Engineer: Which surface does this binder cover? The target is ribonuclease P protein component 1 from Acidiplasma, possibly a single domain of it, and the binder is an 87-residue minibinder.

Target sequence: MINNDIYLQEFIGNYIEVISSSNNNNIGLHGYVVDETKNTLIIDHSGKQKVVPKAYSKFRIWISGNPYDLEGSLIIMKPEDRTKEKKKIFKKLRRND

Starting binder sequence: SRELRELLRDIFNKLEGAHEEAKRSGKEVEVNAKMGMRVKLKREPDGTYTLRLVRPGIDVSKRTPNIEVSLIIAFNLAKRRIKRLAQ

Predicted structure:
């Protein structure tokens, strides 16, 4: 899987870790993504659901056994809209390169 | 919605029996839930659990080490499909 294509994937059902966050209490939270809203990921951390903001966060997600880093600021949108927002996401990623 | 919460509760209530049967039989166990949802549960050789939710227009599954997590994930994927089909 190409790294930029990760932003178009279904996150529900994949294992994720919060590797950076403006809220230090969220760093290190890990588990399966059980739900997603425009502004948050909900993960099952050791049997408890944790609501993690996408903003100011960086995530590591495992897809097919491979880790990928996600910038939370690039996915502040409804999950069903991510395909429609493909050009916008990739434009922001190119600028950061 | 109230209907989807009742569906999830119905599946949860049936999950313990399905879990015990899946362990006992080694085979896929099927139970029927409300709203025409068929729930299929299999304990995989590696000890994880695959849970599949099937009804007209919906066929979603998730495999994790935890049955409840597998259900919650599969259910949320199914719920999104139900909302998309209603639009």
């Amino acid at each position: 899987m190409i790294n930029n294509d990760i932003y178009l994937q279904e996150f529900i059902g994949n294992y994720i870790e919060v590797i950076s966050s403006s809220n230090n209490n969220n760093i290190g939270l890990h588990g399966y993504v059980v739900d997603e809203t425009k502004n948050t990921l909900i993960i099952d951390h050791s049997g408890k659901q944790k609501v993690v903001p996408k903003a100011y966060s960086k995530f590591r997600i495992w897809i097919s056994g491979n880790p990928y880093d996600l910038e939370g600021s690039l996915i502040i949108m409804k999950p069903e809209d991510r395909t429609k927002e493909k050009k916008k996401i990739f434009k922001k990623l190119r600028r950061n390169d | 919605s109230r209907e989807l919460r009742e569906l999830l509760r119905d599946i949860f209530n049936k999950l313990e029996g399905a879990h015990e049967e899946a362990k006992r039989s080694g085979k896929e166990v099927e139970v029927n839930a409300k709203m025409g949802m068929r729930v299929k549960l299999k304990r995989e050789p590696d000890g994880t659990y695959t849970l599949r939710l099937v009804r007209p227009g919906i066929d979603v599954s998730k495999r994790t080490p935890n049955i409840e997590v597998s259900l919650i994930i599969a259910f949320n994927l199914a719920k999104r499909r139900i909302k998309r089909l209603a639009q």

Analyst: It covers the target's strand residues G13, Y32, V34, E36 and D44, loop residues E10 and I12, and helical P79, a mix of nonpolar and acidic surface. The binder meets them mainly with its second helix and fourth strand. All structures here, and all statements about binding, come from computer prediction rather than measurement.

Engineer: The first trial makes K62→Q and V69→F in the binder. What do the old residues touch, and what happens?

Analyst: K62, on the fourth strand, hydrogen-bonds to the backbone of target G13 and lies against Y32. V69, on the second helix, touches target D44. The pair is predicted to weaken binding greatly, and no reliable complex emerges. Losing the lysine's charge or crowding in a ring could each be responsible.

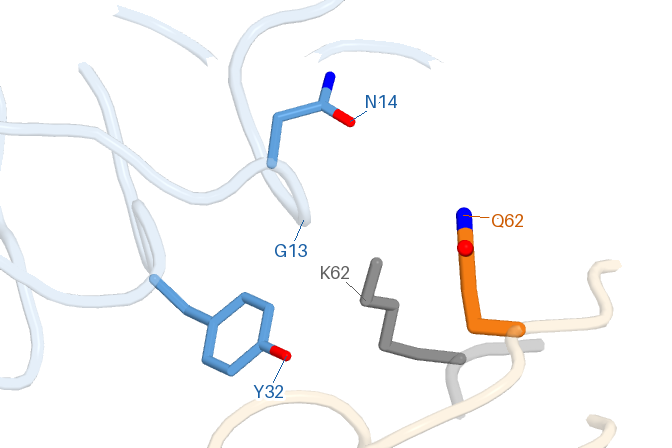
K62→Q near target G13, N14 and Y32, with the old side chain gray, the new one orange and target residues blue. These views use one predicted model apiece and draw its polar contacts as dashes; the text follows the consensus of the predictions, so the two can differ.

Engineer: What about A18→M with R80→H?

Analyst: A18, on the first helix, has no lasting target contact. R80, on the second, forms salt bridges with target E10 and E36 and touches I12 and P79. This variant is expected to be a stronger binder and becomes the best design so far. M18 stays off the target, while H80 keeps the P79 contact and hydrogen-bonds to D35. Binder K79 gains a salt bridge with D35, though K62 loses its G13 hydrogen bond and Y32 contact. The new bonds to D35 may outweigh the losses, but neither substitution can be credited alone.

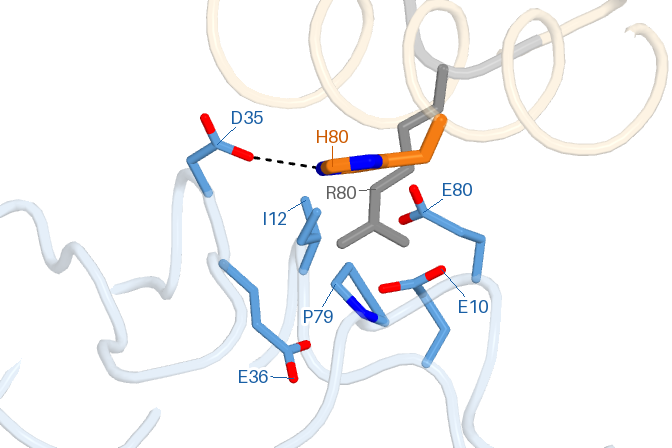
R80→H among target E10, I12, D35, E36, P79 and E80.

Engineer: How does I72→V with R84→E fare?

Analyst: Both are on the second helix, where I72 rests against target V34 and R84 grazes target E80. The variant is predicted to bind worse than the best design so far. V72 only brushes V34 and Q49, and E84 remains at the edge of E80, although K62 recovers its G13 hydrogen bond. Looser packing or an acid beside an acid may be the cost.

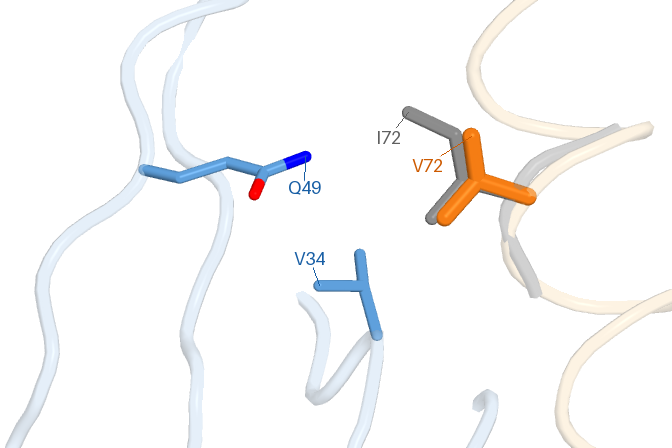
I72→V beside target V34 and Q49.

Engineer: And I73→H?

Analyst: I73 sits against target I12, G13 and V34. The substitution is computed to be highly unfavorable, leaving the binder without a dependable placement. A polar, flat ring probably cannot replace a branched hydrocarbon on this nonpolar patch.

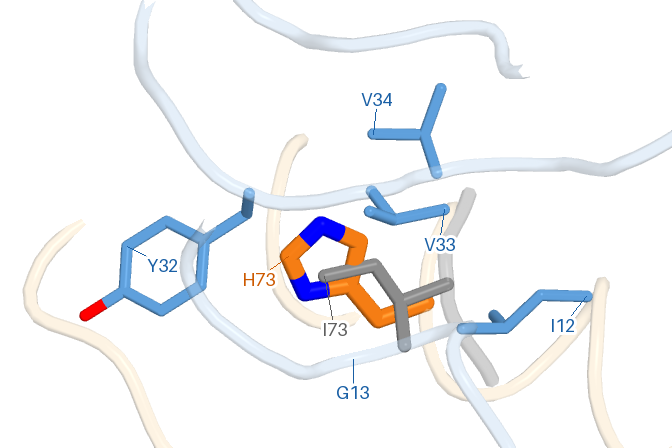
I73→H with target I12, G13, Y32, V33 and V34.

Engineer: What does N76→T do?

Analyst: N76 hydrogen-bonds to the backbone of target V34 and touches D35. With threonine, the design is expected to be a much weaker binder, and its docking is uncertain. Threonine can hydrogen-bond, but it may be too short to reach the backbone as asparagine's amide does.

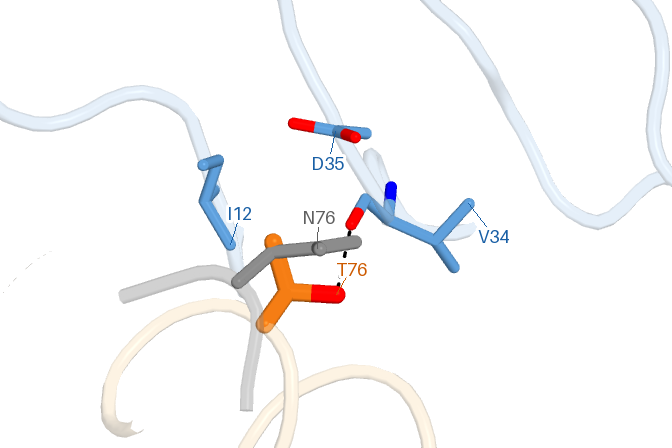
N76→T near target I12, V34 and D35.

Engineer: The next trial combines L77→A and K83→P.

Analyst: L77 leans on target E10 and I12, while K83 just skims E80. Together the substitutions are predicted to weaken binding sharply, with no trustworthy arrangement of the chains. Alanine removes most of a nonpolar side chain, and proline tends to break a helix, so either could be the cause.

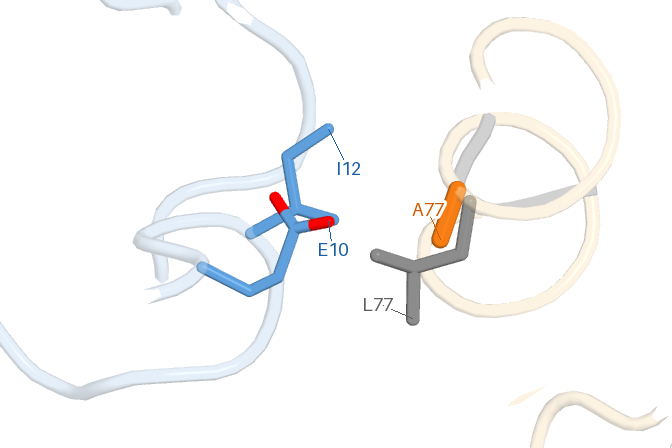
L77→A beside target E10 and I12.

Engineer: How about I72→E together with I73→V?

Analyst: These neighbors both touch target V34, and I73 also covers I12 and G13. The variant is predicted to bind far worse, and its position on the target is unresolved. A charge beside V34 and a shorter side chain over I12 could both spoil the nonpolar contact.

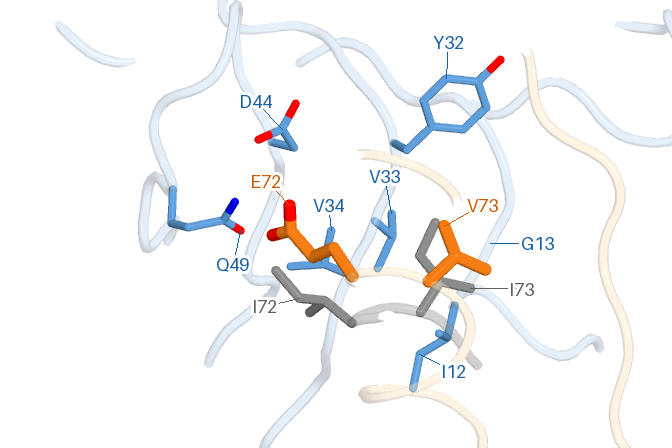
I72→E and I73→V facing target I12, G13, Y32, V34, D44 and Q49.

Engineer: What comes of G36→K and A78→L?

Analyst: Binder G36 is in a loop and A78 is on the second helix, and neither keeps contact with the target. The pair is computed to be very unfavorable and yields no credible complex. Target contacts do not explain this, but larger side chains might disturb the binder's own fold.

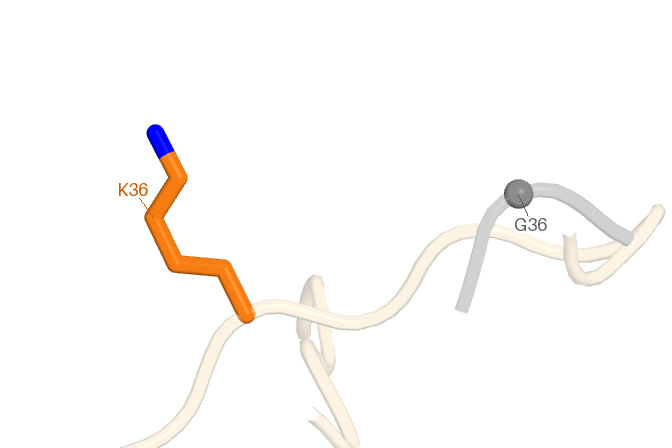
G36→K, with no target residue close enough to be drawn.

Engineer: And V69→N?

Analyst: In the best design so far, V69 lightly touches target V34 and D44. Asparagine here is expected to make a far weaker binder, with no settled docking. Such light contact hardly explains the size of the effect. Valine's compact, nonpolar shape may help seat the helix.

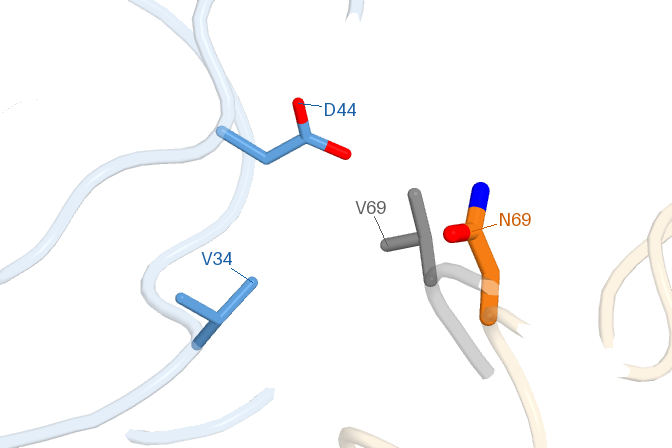
V69→N near target V34 and D44.

Engineer: What about V69→K with K79→A?

Analyst: V69 has those same glancing contacts, and binder K79 forms a salt bridge with target D35. The combination is predicted to weaken binding severely, and the complex cannot be modelled with confidence. Alanine cannot keep the salt bridge, and lysine is neither compact nor nonpolar, but their shares cannot be separated.

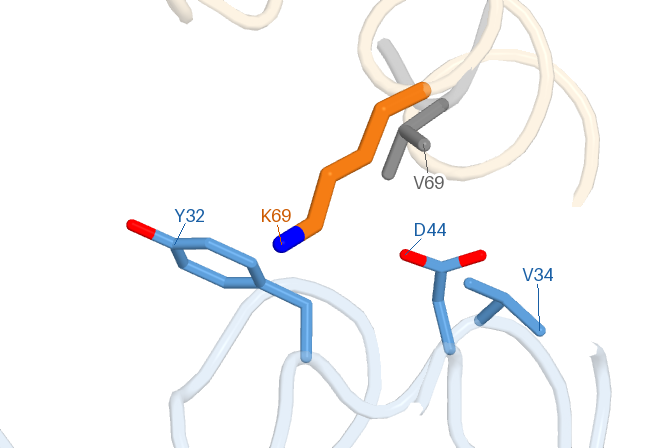
V69→K with target Y32, V34 and D44.

Engineer: How does N76→W fare?

Analyst: It replaces the amide that bonds to the target's V34 backbone and lies against D35. The design is predicted to bind much worse, with no reliable placement. Tryptophan is probably too bulky to reproduce that close hydrogen bond.

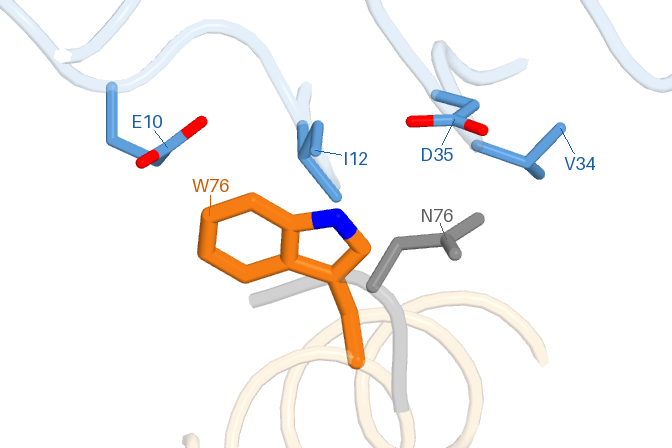
N76→W near target E10, I12, V34 and D35.

Engineer: What does H19→F do?

Analyst: H19 is on the binder's first helix and has no regular contact with the target. The substitution is predicted to strengthen binding, so it joins M18 and H80 in the best design so far. F19 also stays clear of the target, leaving the gain unexplained by contacts. A more hydrophobic ring may improve packing within the binder.

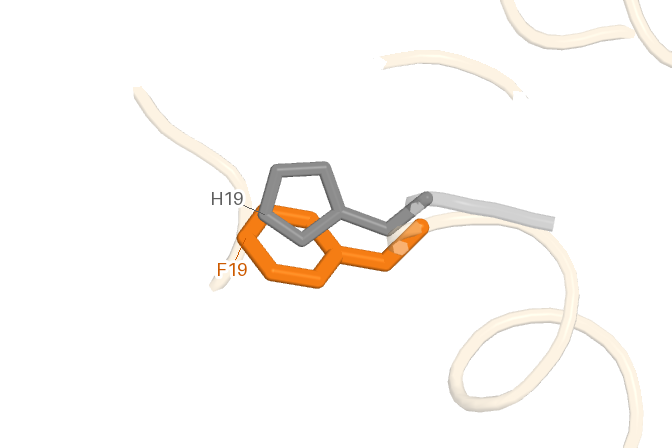
H19→F, with no target residue near enough to show.

Engineer: And E16→L?

Analyst: E16 is on the same helix, likewise away from the interface. This substitution is computed to be favorable and is carried forward too. L16 makes no lasting target contact, so the effect is presumably indirect. Leucine suits helices and may help steady the fold.

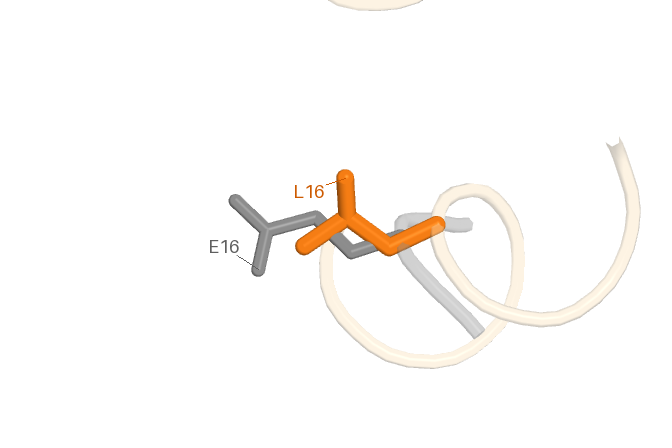
E16→L, with no target residue within drawing range.

Engineer: What happens with N76→Y?

Analyst: N76 still bonds to the target's V34 backbone and touches D35. The tyrosine variant is expected to be a much weaker binder than the best design so far. Y76 rests against V34 and hydrogen-bonds to Q49, but the backbone bond is gone. Binder V69 shifts from target D44 to Y32, I72 leaves V34, and K62 loses a contact with E10. The ring seems to displace its neighbors, and the new hydrogen bond apparently does not compensate.

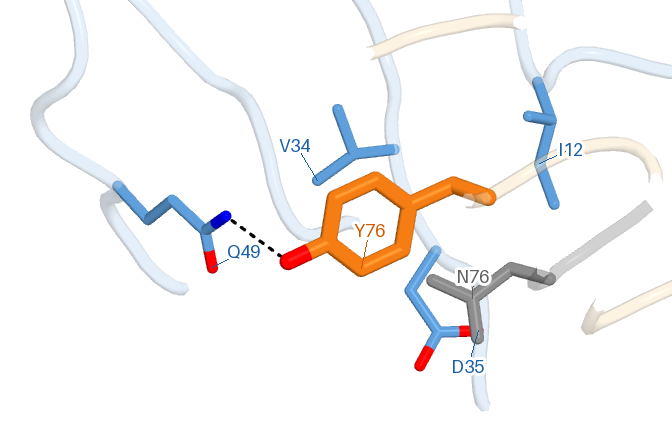
N76→Y among target I12, V34, D35 and Q49.

Engineer: How about N76→I?

Analyst: The contacts in question are again the V34 backbone bond and the touch on D35. Isoleucine is computed to be strongly unfavorable, and no convincing complex results. It is close to asparagine in size, but its side chain cannot hydrogen-bond. Together with threonine, tryptophan and tyrosine, this suggests the site needs both the amide's chemistry and its reach.

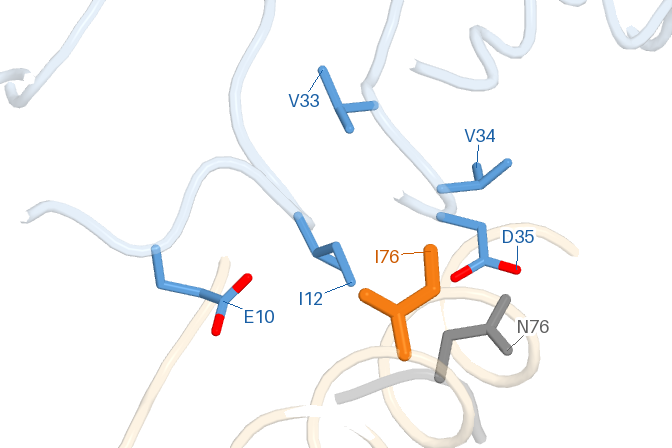
N76→I with target E10, I12, V33, V34 and D35.

Engineer: And I72→Y?

Analyst: I72 lies against target V34. Predicted binding is about unchanged, so the best design so far keeps isoleucine. Y72 holds the V34 contact and extends to Q49, while binder V69 picks up Y32. There appears to be room for a ring here, without a clear benefit.

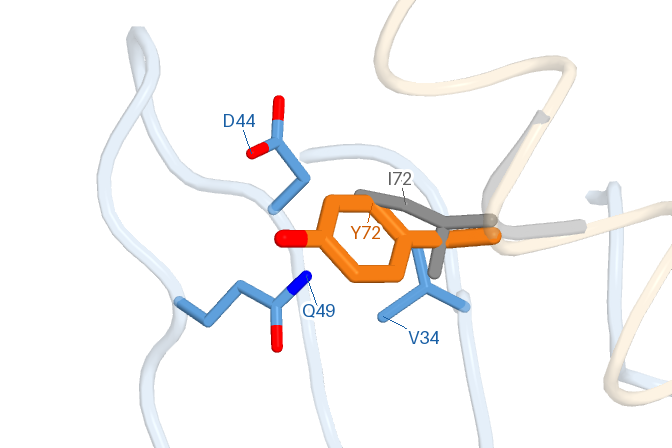
I72→Y beside target V34, D44 and Q49.

Engineer: Which design comes out best overall?

Analyst: The one carrying E16→L, A18→M, H19→F and R80→H. It is predicted to bind far better than the starting design, and its interface is modelled with confidence.

Final binder sequence: SRELRELLRDIFNKLLGMFEEAKRSGKEVEVNAKMGMRVKLKREPDGTYTLRLVRPGIDVSKRTPNIEVSLIIAFNLAKHRIKRLAQ

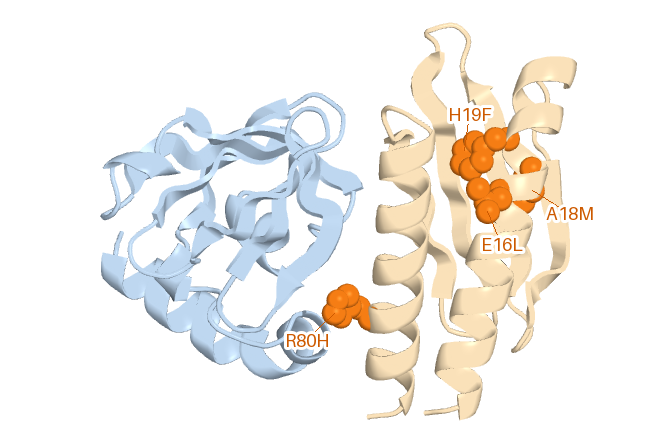
The whole final complex, with the target pale blue, the binder pale orange and the side chains that differ from the start as orange spheres.

Engineer: So what does this target want from a binder?

Analyst: The predictions favor a helix that lays nonpolar side chains over target I12, G13 and V34, with an asparagine bonding to the V34 backbone. The clearest cases are binder N76, I73 and the compact V69, each tested alone. L77 and I72 extend that nonpolar contact, and position 72 also accepts tyrosine.

Around this center, the favored design offers polar and basic groups. Binder K62 hydrogen-bonds to target N14 and the backbone of E10 and I12, H80 bonds to D35 and E80, R81 forms a salt bridge with E10, and Q87 bonds to D81 and K84. These are modelled contacts, and none is tested in isolation. Away from the interface, the predictions favor hydrophobic residues at binder positions 16 and 19.

They argue against replacing N76 or putting polar side chains at 69 or 73. More tentatively, because these substitutions come in pairs, they discourage shortening 72, 73 or 77, placing acids at 72 or 84, removing K62 or K79, enlarging 36, 69 or 78, and putting proline in the binding helix.